User: The target is a bacterial gamma-butyrobetaine hydroxylase-like N-terminal domain-containing protein: MPTPTNIYPIDANTIGIEWDDGRQTKYALRNLRGSCRCAVCVNEVTGQRVVFPEHIPENIRALEARPVGRYALQFVWSDGHDSGIYTFDYLRELGKNG

The starting nanobody is: EVQLVESGGGLVQPGRSLTLSCAASGSSISRYVNGWYRQAPGKQRELVAAISRSLANYADSVKGRFTISRDNAKNSIYLQMNSLRPEDTALYYCARFDRYKPGKAYWGQGTQVTVSS

Structure prediction before any mutation:
């Protein structure tokens, strides 16, 4: 499974992830933040999303992306949200078009 | 602390070349992502080129014309800019990012590049 090696800004609204298989993926920050699957953002009982990209500030920043084991990143966001854990598979899925 | 000092900017005619240099002090650049960014008046700062241990990445608008490199022994990052166009006119910044901390970056003061007849 590919693992991220570097994360860096592309512009004010976009970050890039470099992967150890040589692929690079890009993410609009509002969309990435609005794709969080934690219990605050997605109702655990119904599975329905509570927080959407349009609820996220346009100036949202990704401050850190902390490794979790060898399978995920935990993002620390400028809105104070830090409960989101994005598996590498999920990040690759989200960045397929981005 | 880490300081980044850019140099090599100036006024040049279209089609000419410039080399930008970025001298880092206070700590090594070798384990980080280093990049060149630019900001034209009224625009957001945008990536021009980034370099890591394994890869260099370029904005589409400069691919084939610009080359980023680094010299770990001199603790320096370079941007070779060929076939310059008026659209390349901007303040060019050197940057260093901690690998997993995109919100924590060290930035230089910028060096102006102006491409004009």
């Amino acid at each position: 499974m590919p693992t991220p090696t570097n994360i860096y800004p592309i512009d004010a609204n976009t970050i890039g992830i470099e992967w150890d298989d040589g692929r690079q993926t890009k993410y609009a920050l509002r969309n990435l933040r609005g794709s969080c699957r934690c219990a605050v953002c997605v109702n655990e009982v119904t599975g329905q999303r509570v927080v959407f990209p349009e609820h996220i500030p346009e100036n949202i920043r990704a401050l850190e992306a902390r490794p979790v084991g060898r399978y995920a990143l935990q993002f620390v966001w400028s809105d104070g949200h830090d409960s989101g854990i994005y598996t590498f598979d999920y990040l690759r899925e989200l960045g397929k078009n981005g | 602390e880490v300081q980044l000092v850019e140099s090599g900017g100036g006024l040049v005619q279209p089609g000419r070349s410039l080399t930008l240099s970025c001298a880092a002090s206070g700590s090594s650049i070798s384990r980080y992502v280093n990049g060149w960014y630019r900001q034209a008046p009224g625009k957001q700062r945008e990536l021009v080129a980034a370099i890591s241990r394994s890869l260099a990445n370029y904005a589409d608008s400069v691919k084939g014309r610009f080359t980023i490199s680094r010299d770990n022994a001199k603790n320096s990052i370079y941007l070779q800019m060929n076939s310059l166009r008026p659209e390349d006119t901007a303040l060019y910044y050197c940057a260093r990012f901690d690998r997993y901390k995109p919100g924590k970056a060290y930035w230089g003061q910028g060096t102006q590049v102006t491409v004009s007849s």

Where do they meet?

Model: The binder's CDR3 lies against target residues P4 to P9 and A62 to P67, making backbone hydrogen bonds. CDR2 faces target Y8, E18 and Q24, while the framework meets P9, I10 and A12. Numbering is sequential along each chain, not an antibody scheme. Every structure and effect on binding here is computed, not measured.

User: The first trial pairs binder mutations N57H and P102Y. What happens?

Model: N57 hydrogen-bonds to target Y8 and touches Q24, while P102 rests against target I7, A62, L63 and E64. The pair is predicted to diminish binding sharply, so the start remains the incumbent, the best design so far. No reliable pose emerges. Larger rings may crowd the interface, but neither can be blamed alone.

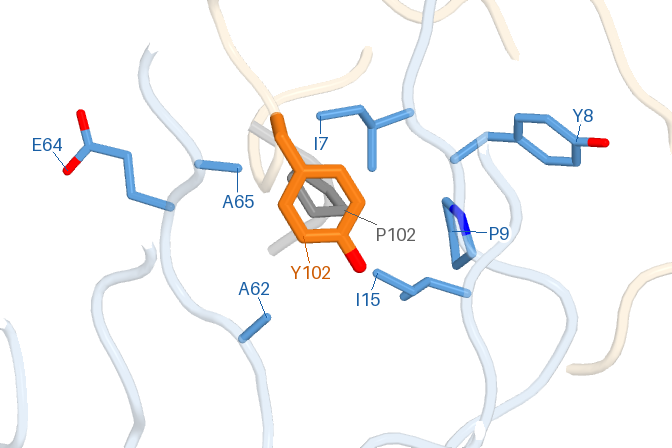
P102Y near target I7, Y8, A62 and E64, with the old side chain gray, the new one orange and target residues blue. The close-ups each come from a single predicted structure, whose polar contacts are dashed; a bond that most other predictions lack is treated as absent in the text.

User: What about F97V with P102L?

Model: F97 touches target P9, and P102 sits between target I7 and A62 to E64. Predicted binding is essentially unchanged, and the incumbent stays. V97 reaches target Y8 and P9, and L102 gains a backbone bond to L63. Binder R99 and G103 lose backbone bonds to target I7 and A62, so gains and losses may cancel.

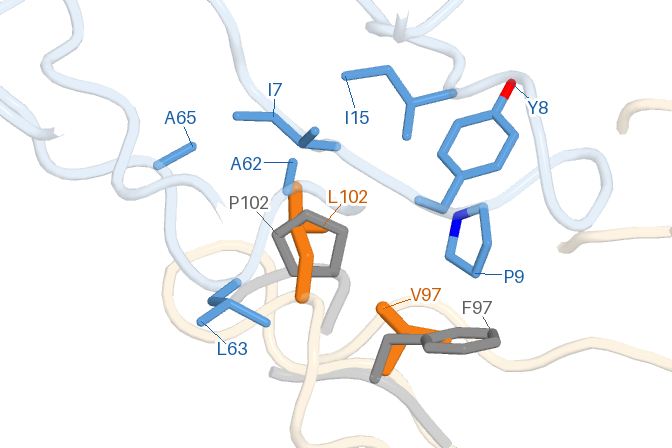
P102L and F97V with target I7, Y8, P9, A62 and L63.

User: And L55D with R99S?

Model: L55 leans on target E18. R99 touches target T5 and N6 and pairs its backbone with I7. The calculation strongly disfavors this variant and cannot place it with confidence. Aspartate might repel the acidic E18, though its effect is not isolated.

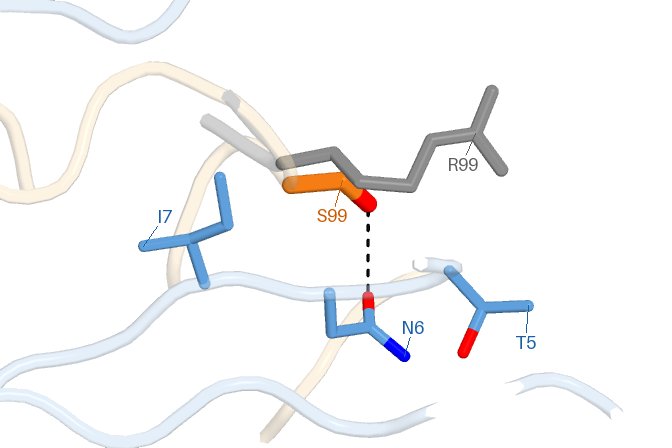
R99S beside target T5, N6 and I7.

User: What does G103A do?

Model: G103 makes backbone hydrogen bonds with target A62 and L63. Alanine is predicted to boost binding and joins the incumbent. It rests against L63, although those bonds are not seen in this model. Its methyl group probably adds nonpolar contact and may stiffen the loop.

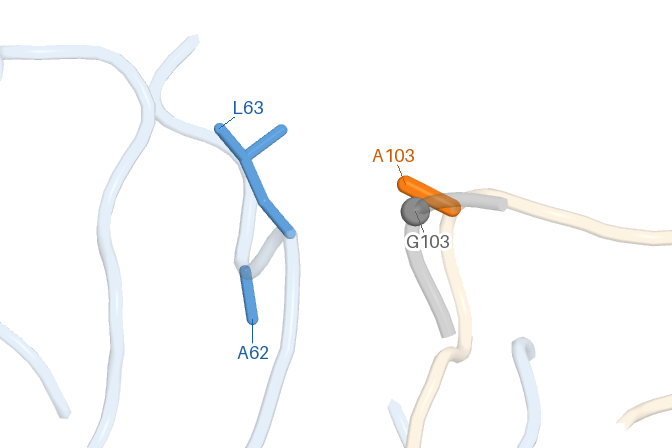
G103A beside target A62 and L63.

User: How do A50W and K101N fare?

Model: A50 lies against target Y8, and K101 against target E64. The variant scores far below the incumbent, with no dependable pose. Tryptophan may be too bulky beside Y8, and asparagine removes a positive charge near E64. Either could matter.

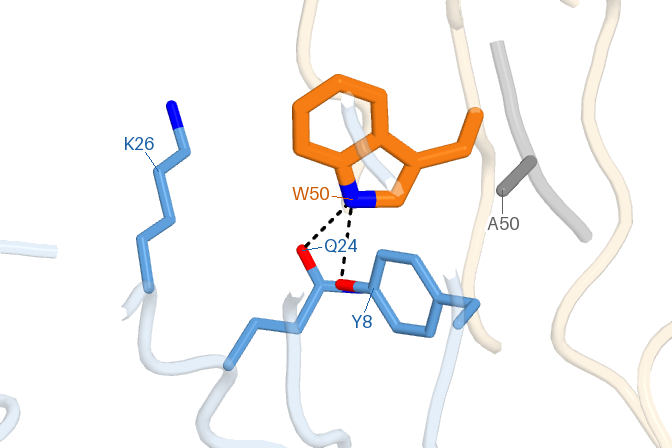
A50W with target Y8, Q24 and K26.

User: What about S52N with Y100F?

Model: S52 hydrogen-bonds to target E18. Y100 bonds to the backbone of target P4, touches I7 and P67, and pairs its backbone with A65. Predicted binding is greatly reduced. N52 turns from E18 to target N6, while F100 keeps the A65 pairing but loses the P4 bond. Either lost bond could contribute.

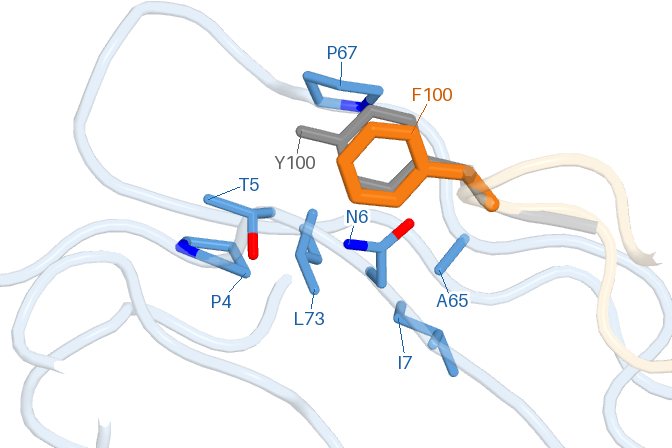
Y100F among target P4, I7, A65 and P67.

User: And R99K alone?

Model: In the incumbent, R99 pairs its backbone with target I7. Lysine is predicted to be harmless but no better, so it is not kept. The pairing persists, plausibly because it does not depend on arginine's side chain.

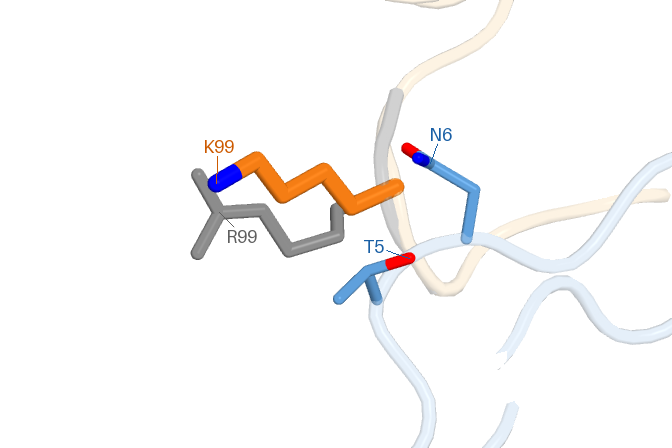
R99K beside target T5 and N6.

User: This trial combines I29S, L55G, A56T and Y100F. What follows?

Model: I29 and A56 have no consistent target partner, L55 touches target E18 and G22, and Y100 contacts target P4, I7, A65 and P67. The variant scores about level with the incumbent, which stays. S29 remains out of contact, G55 grazes E18, and T56 makes a backbone bond to target Q24. F100 lies against P4, T5, I7 and P67, still paired with A65. Phenylalanine thus looks tolerable, casting suspicion on S52N in the earlier pair.

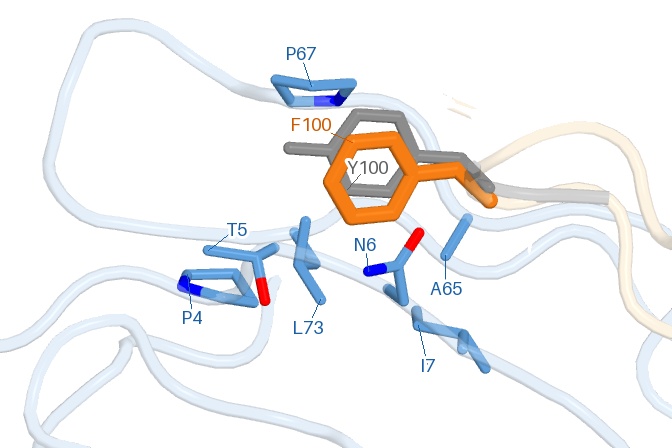
Y100F with target P4, T5, I7, A65 and P67.

User: What does K101R do?

Model: K101 touches target E64. Predicted binding is about the same, and lysine stays. Arginine only brushes target L63 and E64. It preserves the positive charge, which may be enough here.

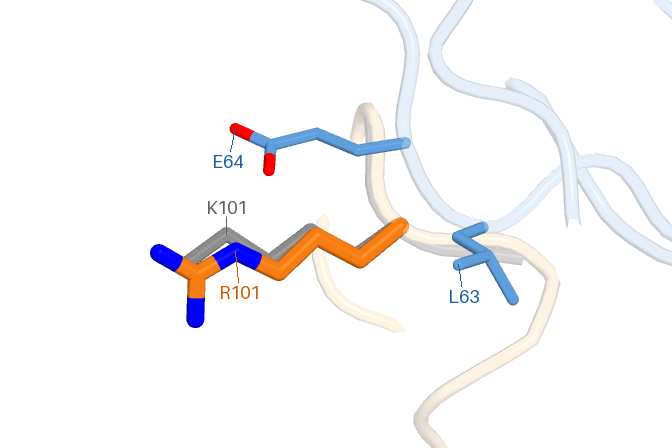
K101R beside target L63 and E64.

User: And N57S?

Model: N57 rests against target Q24 in the incumbent. This single mutation is predicted to be very harmful. Serine hardly reaches target Y8 or Q24, and binder L55 loses contact with target G22. The shorter side chain probably cannot span the gap.

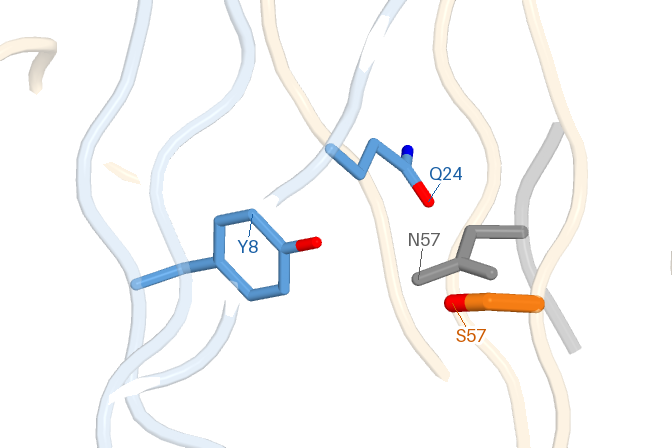
N57S beside target Y8 and Q24.

User: How about V33L, N57D, R99K and Y100N together?

Model: V33 touches target N6 and Y8, N57 touches Q24, R99 pairs with I7, and Y100 contacts P4, I7, A65 and P67. The set is strongly disfavored by the calculation, and its placement is uncertain. R99K was neutral alone, so likelier causes are added bulk at 33, a charge at 57 or the missing ring at 100.

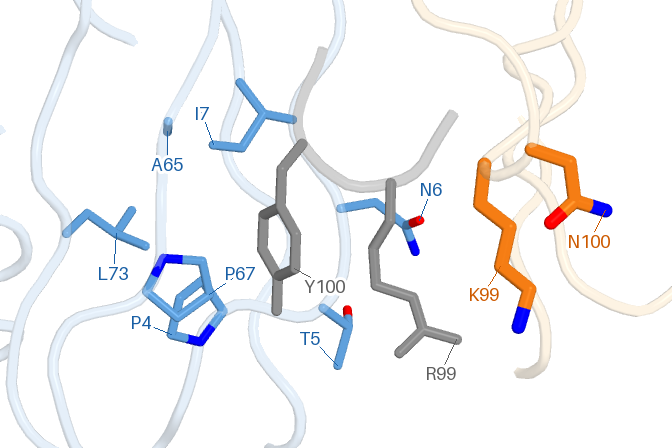
Y100N and R99K, laid onto the earlier design's pose, near target P4, N6, I7 and P67.

User: What comes of S54T with A105G?

Model: Neither S54 nor A105 has a lasting target contact in the incumbent. Predicted binding is improved, and both mutations carry forward. T54 just grazes target E18 and G105 stays out of contact, so the contacts do not explain the gain.

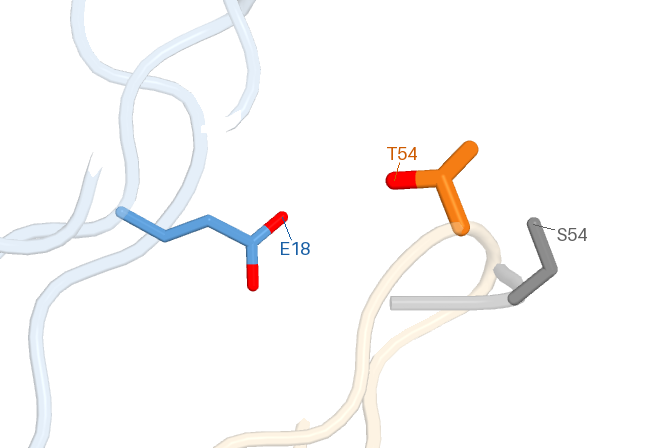
S54T beside target E18.

User: And Y100E with P102L?

Model: Y100 contacts target P4, I7, A65 and P67, and P102 now nestles among target I7, Y8, I15 and A62. The pair scores far below the incumbent. E100 loses P4 and I7, while L102 loses Y8 and I15 despite gaining a backbone bond to L63. Since P102L was tolerated alongside F97V, placing a charge on a largely nonpolar patch seems the likelier cause.

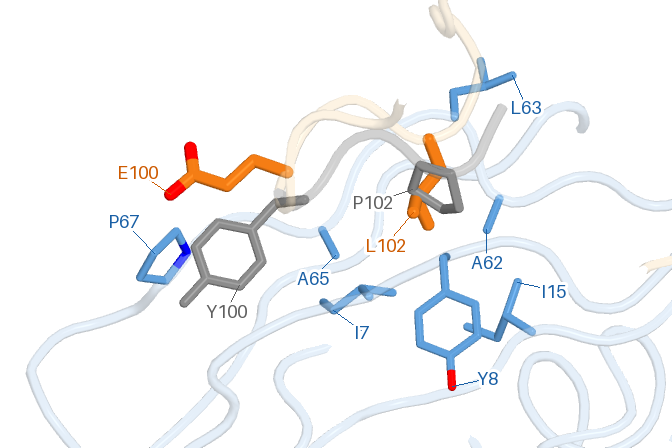
P102L and Y100E with target I7, Y8, I15, A62 and P67.

User: What about I29L, L55G, A56I and Y100F?

Model: I29 has no regular partner, L55 touches target E18 and G22, A56 skims Q24, and Y100 contacts P4, I7, A65 and P67. The combination is predicted to be helpful and becomes the incumbent. L29 stays out of contact and I56 still skims Q24. G55's backbone bonds to E18, F100 covers P4, T5 and I7, and binder S52 gains a bond to target N6. The new bonds may help, but no single mutation earns the credit, and L55G and Y100F also appeared in a neutral set.

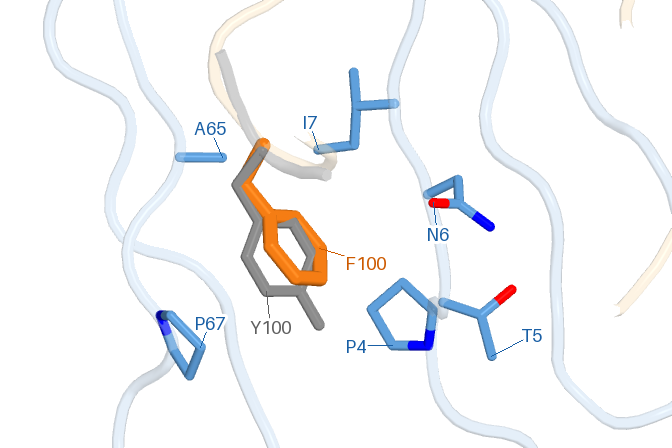
Y100F among target P4, T5, I7 and A65.

User: What does N57Q do?

Model: Here N57 hydrogen-bonds to target Y8 and touches Q24. Glutamine is predicted to diminish binding. It keeps Q24 but loses the Y8 bond, despite new contacts elsewhere. The extra methylene probably misplaces the amide.

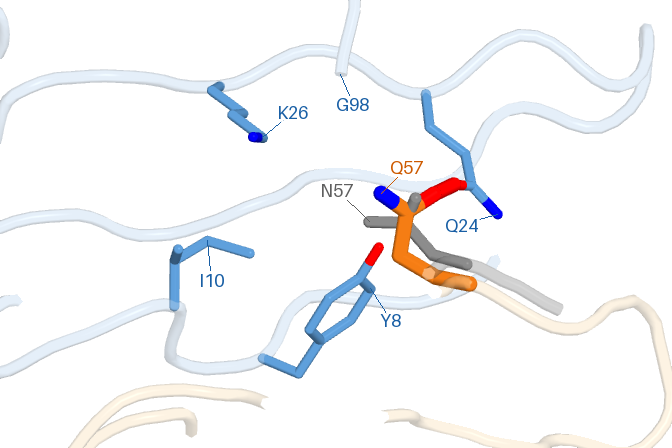
N57Q with target Y8, I10, Q24 and K26.

User: And P102V?

Model: P102 sits among target I7, Y8, I15 and A62. Predicted binding is reduced. Valine retains only I7 and Y8, suggesting that proline's ring fits this hollow or shapes the loop better.

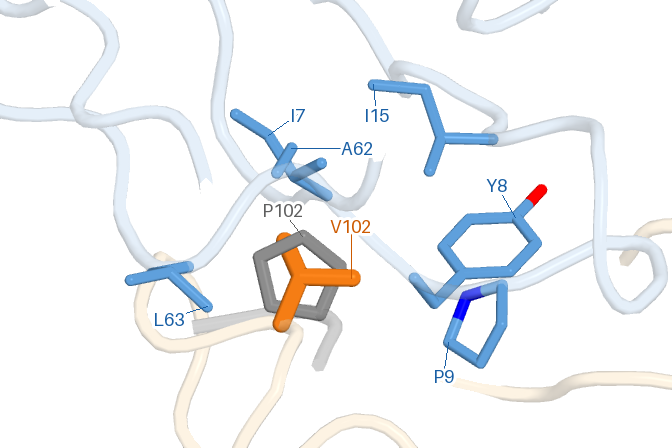
P102V among target I7, Y8, I15 and A62.

User: Which design comes out best?

Model: The one carrying I29L, S54T, L55G, A56I, Y100F, G103A and A105G scores far above the start, with a confidently predicted interface: EVQLVESGGGLVQPGRSLTLSCAASGSSLSRYVNGWYRQAPGKQRELVAAISRTGINYADSVKGRFTISRDNAKNSIYLQMNSLRPEDTALYYCARFDRFKPAKGYWGQGTQVTVSS

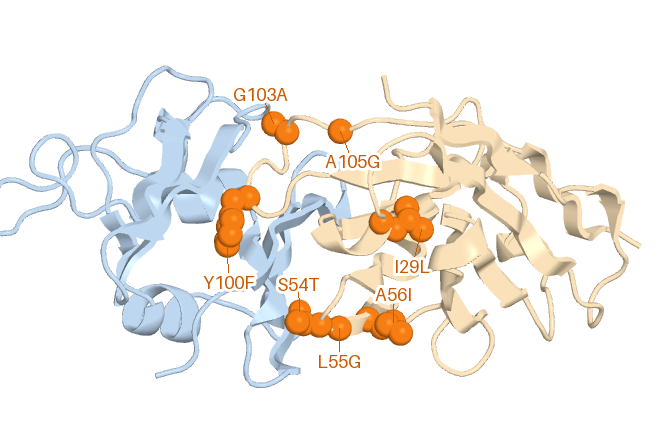
The final complex, with the target pale blue, the binder pale orange and side chains that differ from the start as orange spheres.

User: What does this target want from a binder?

Model: The predictions favor a CDR3 that pairs its backbone with target I7, A62 and A65 while covering the nearby nonpolar surface. That suggests an aromatic ring at binder position 100, proline at 102 and alanine rather than glycine at 103. Positions 99 and 101 accept lysine or arginine.

In CDR2, they favor asparagine at 57, facing target Y8 and Q24, where both shorter and longer replacements score lower. Small hydroxyl side chains at 52 and 54 appear to suit target E18. Binder Y37, Q44 and L47 hold target P9 to A12, though no trial varies them.

The calculations argue against replacing N57 or putting valine at 102. Less certainly, because these mutations came in groups, they also disfavor large rings at 50 or 102, asparagine at 52 or 100, and acidic side chains at 55 or 100.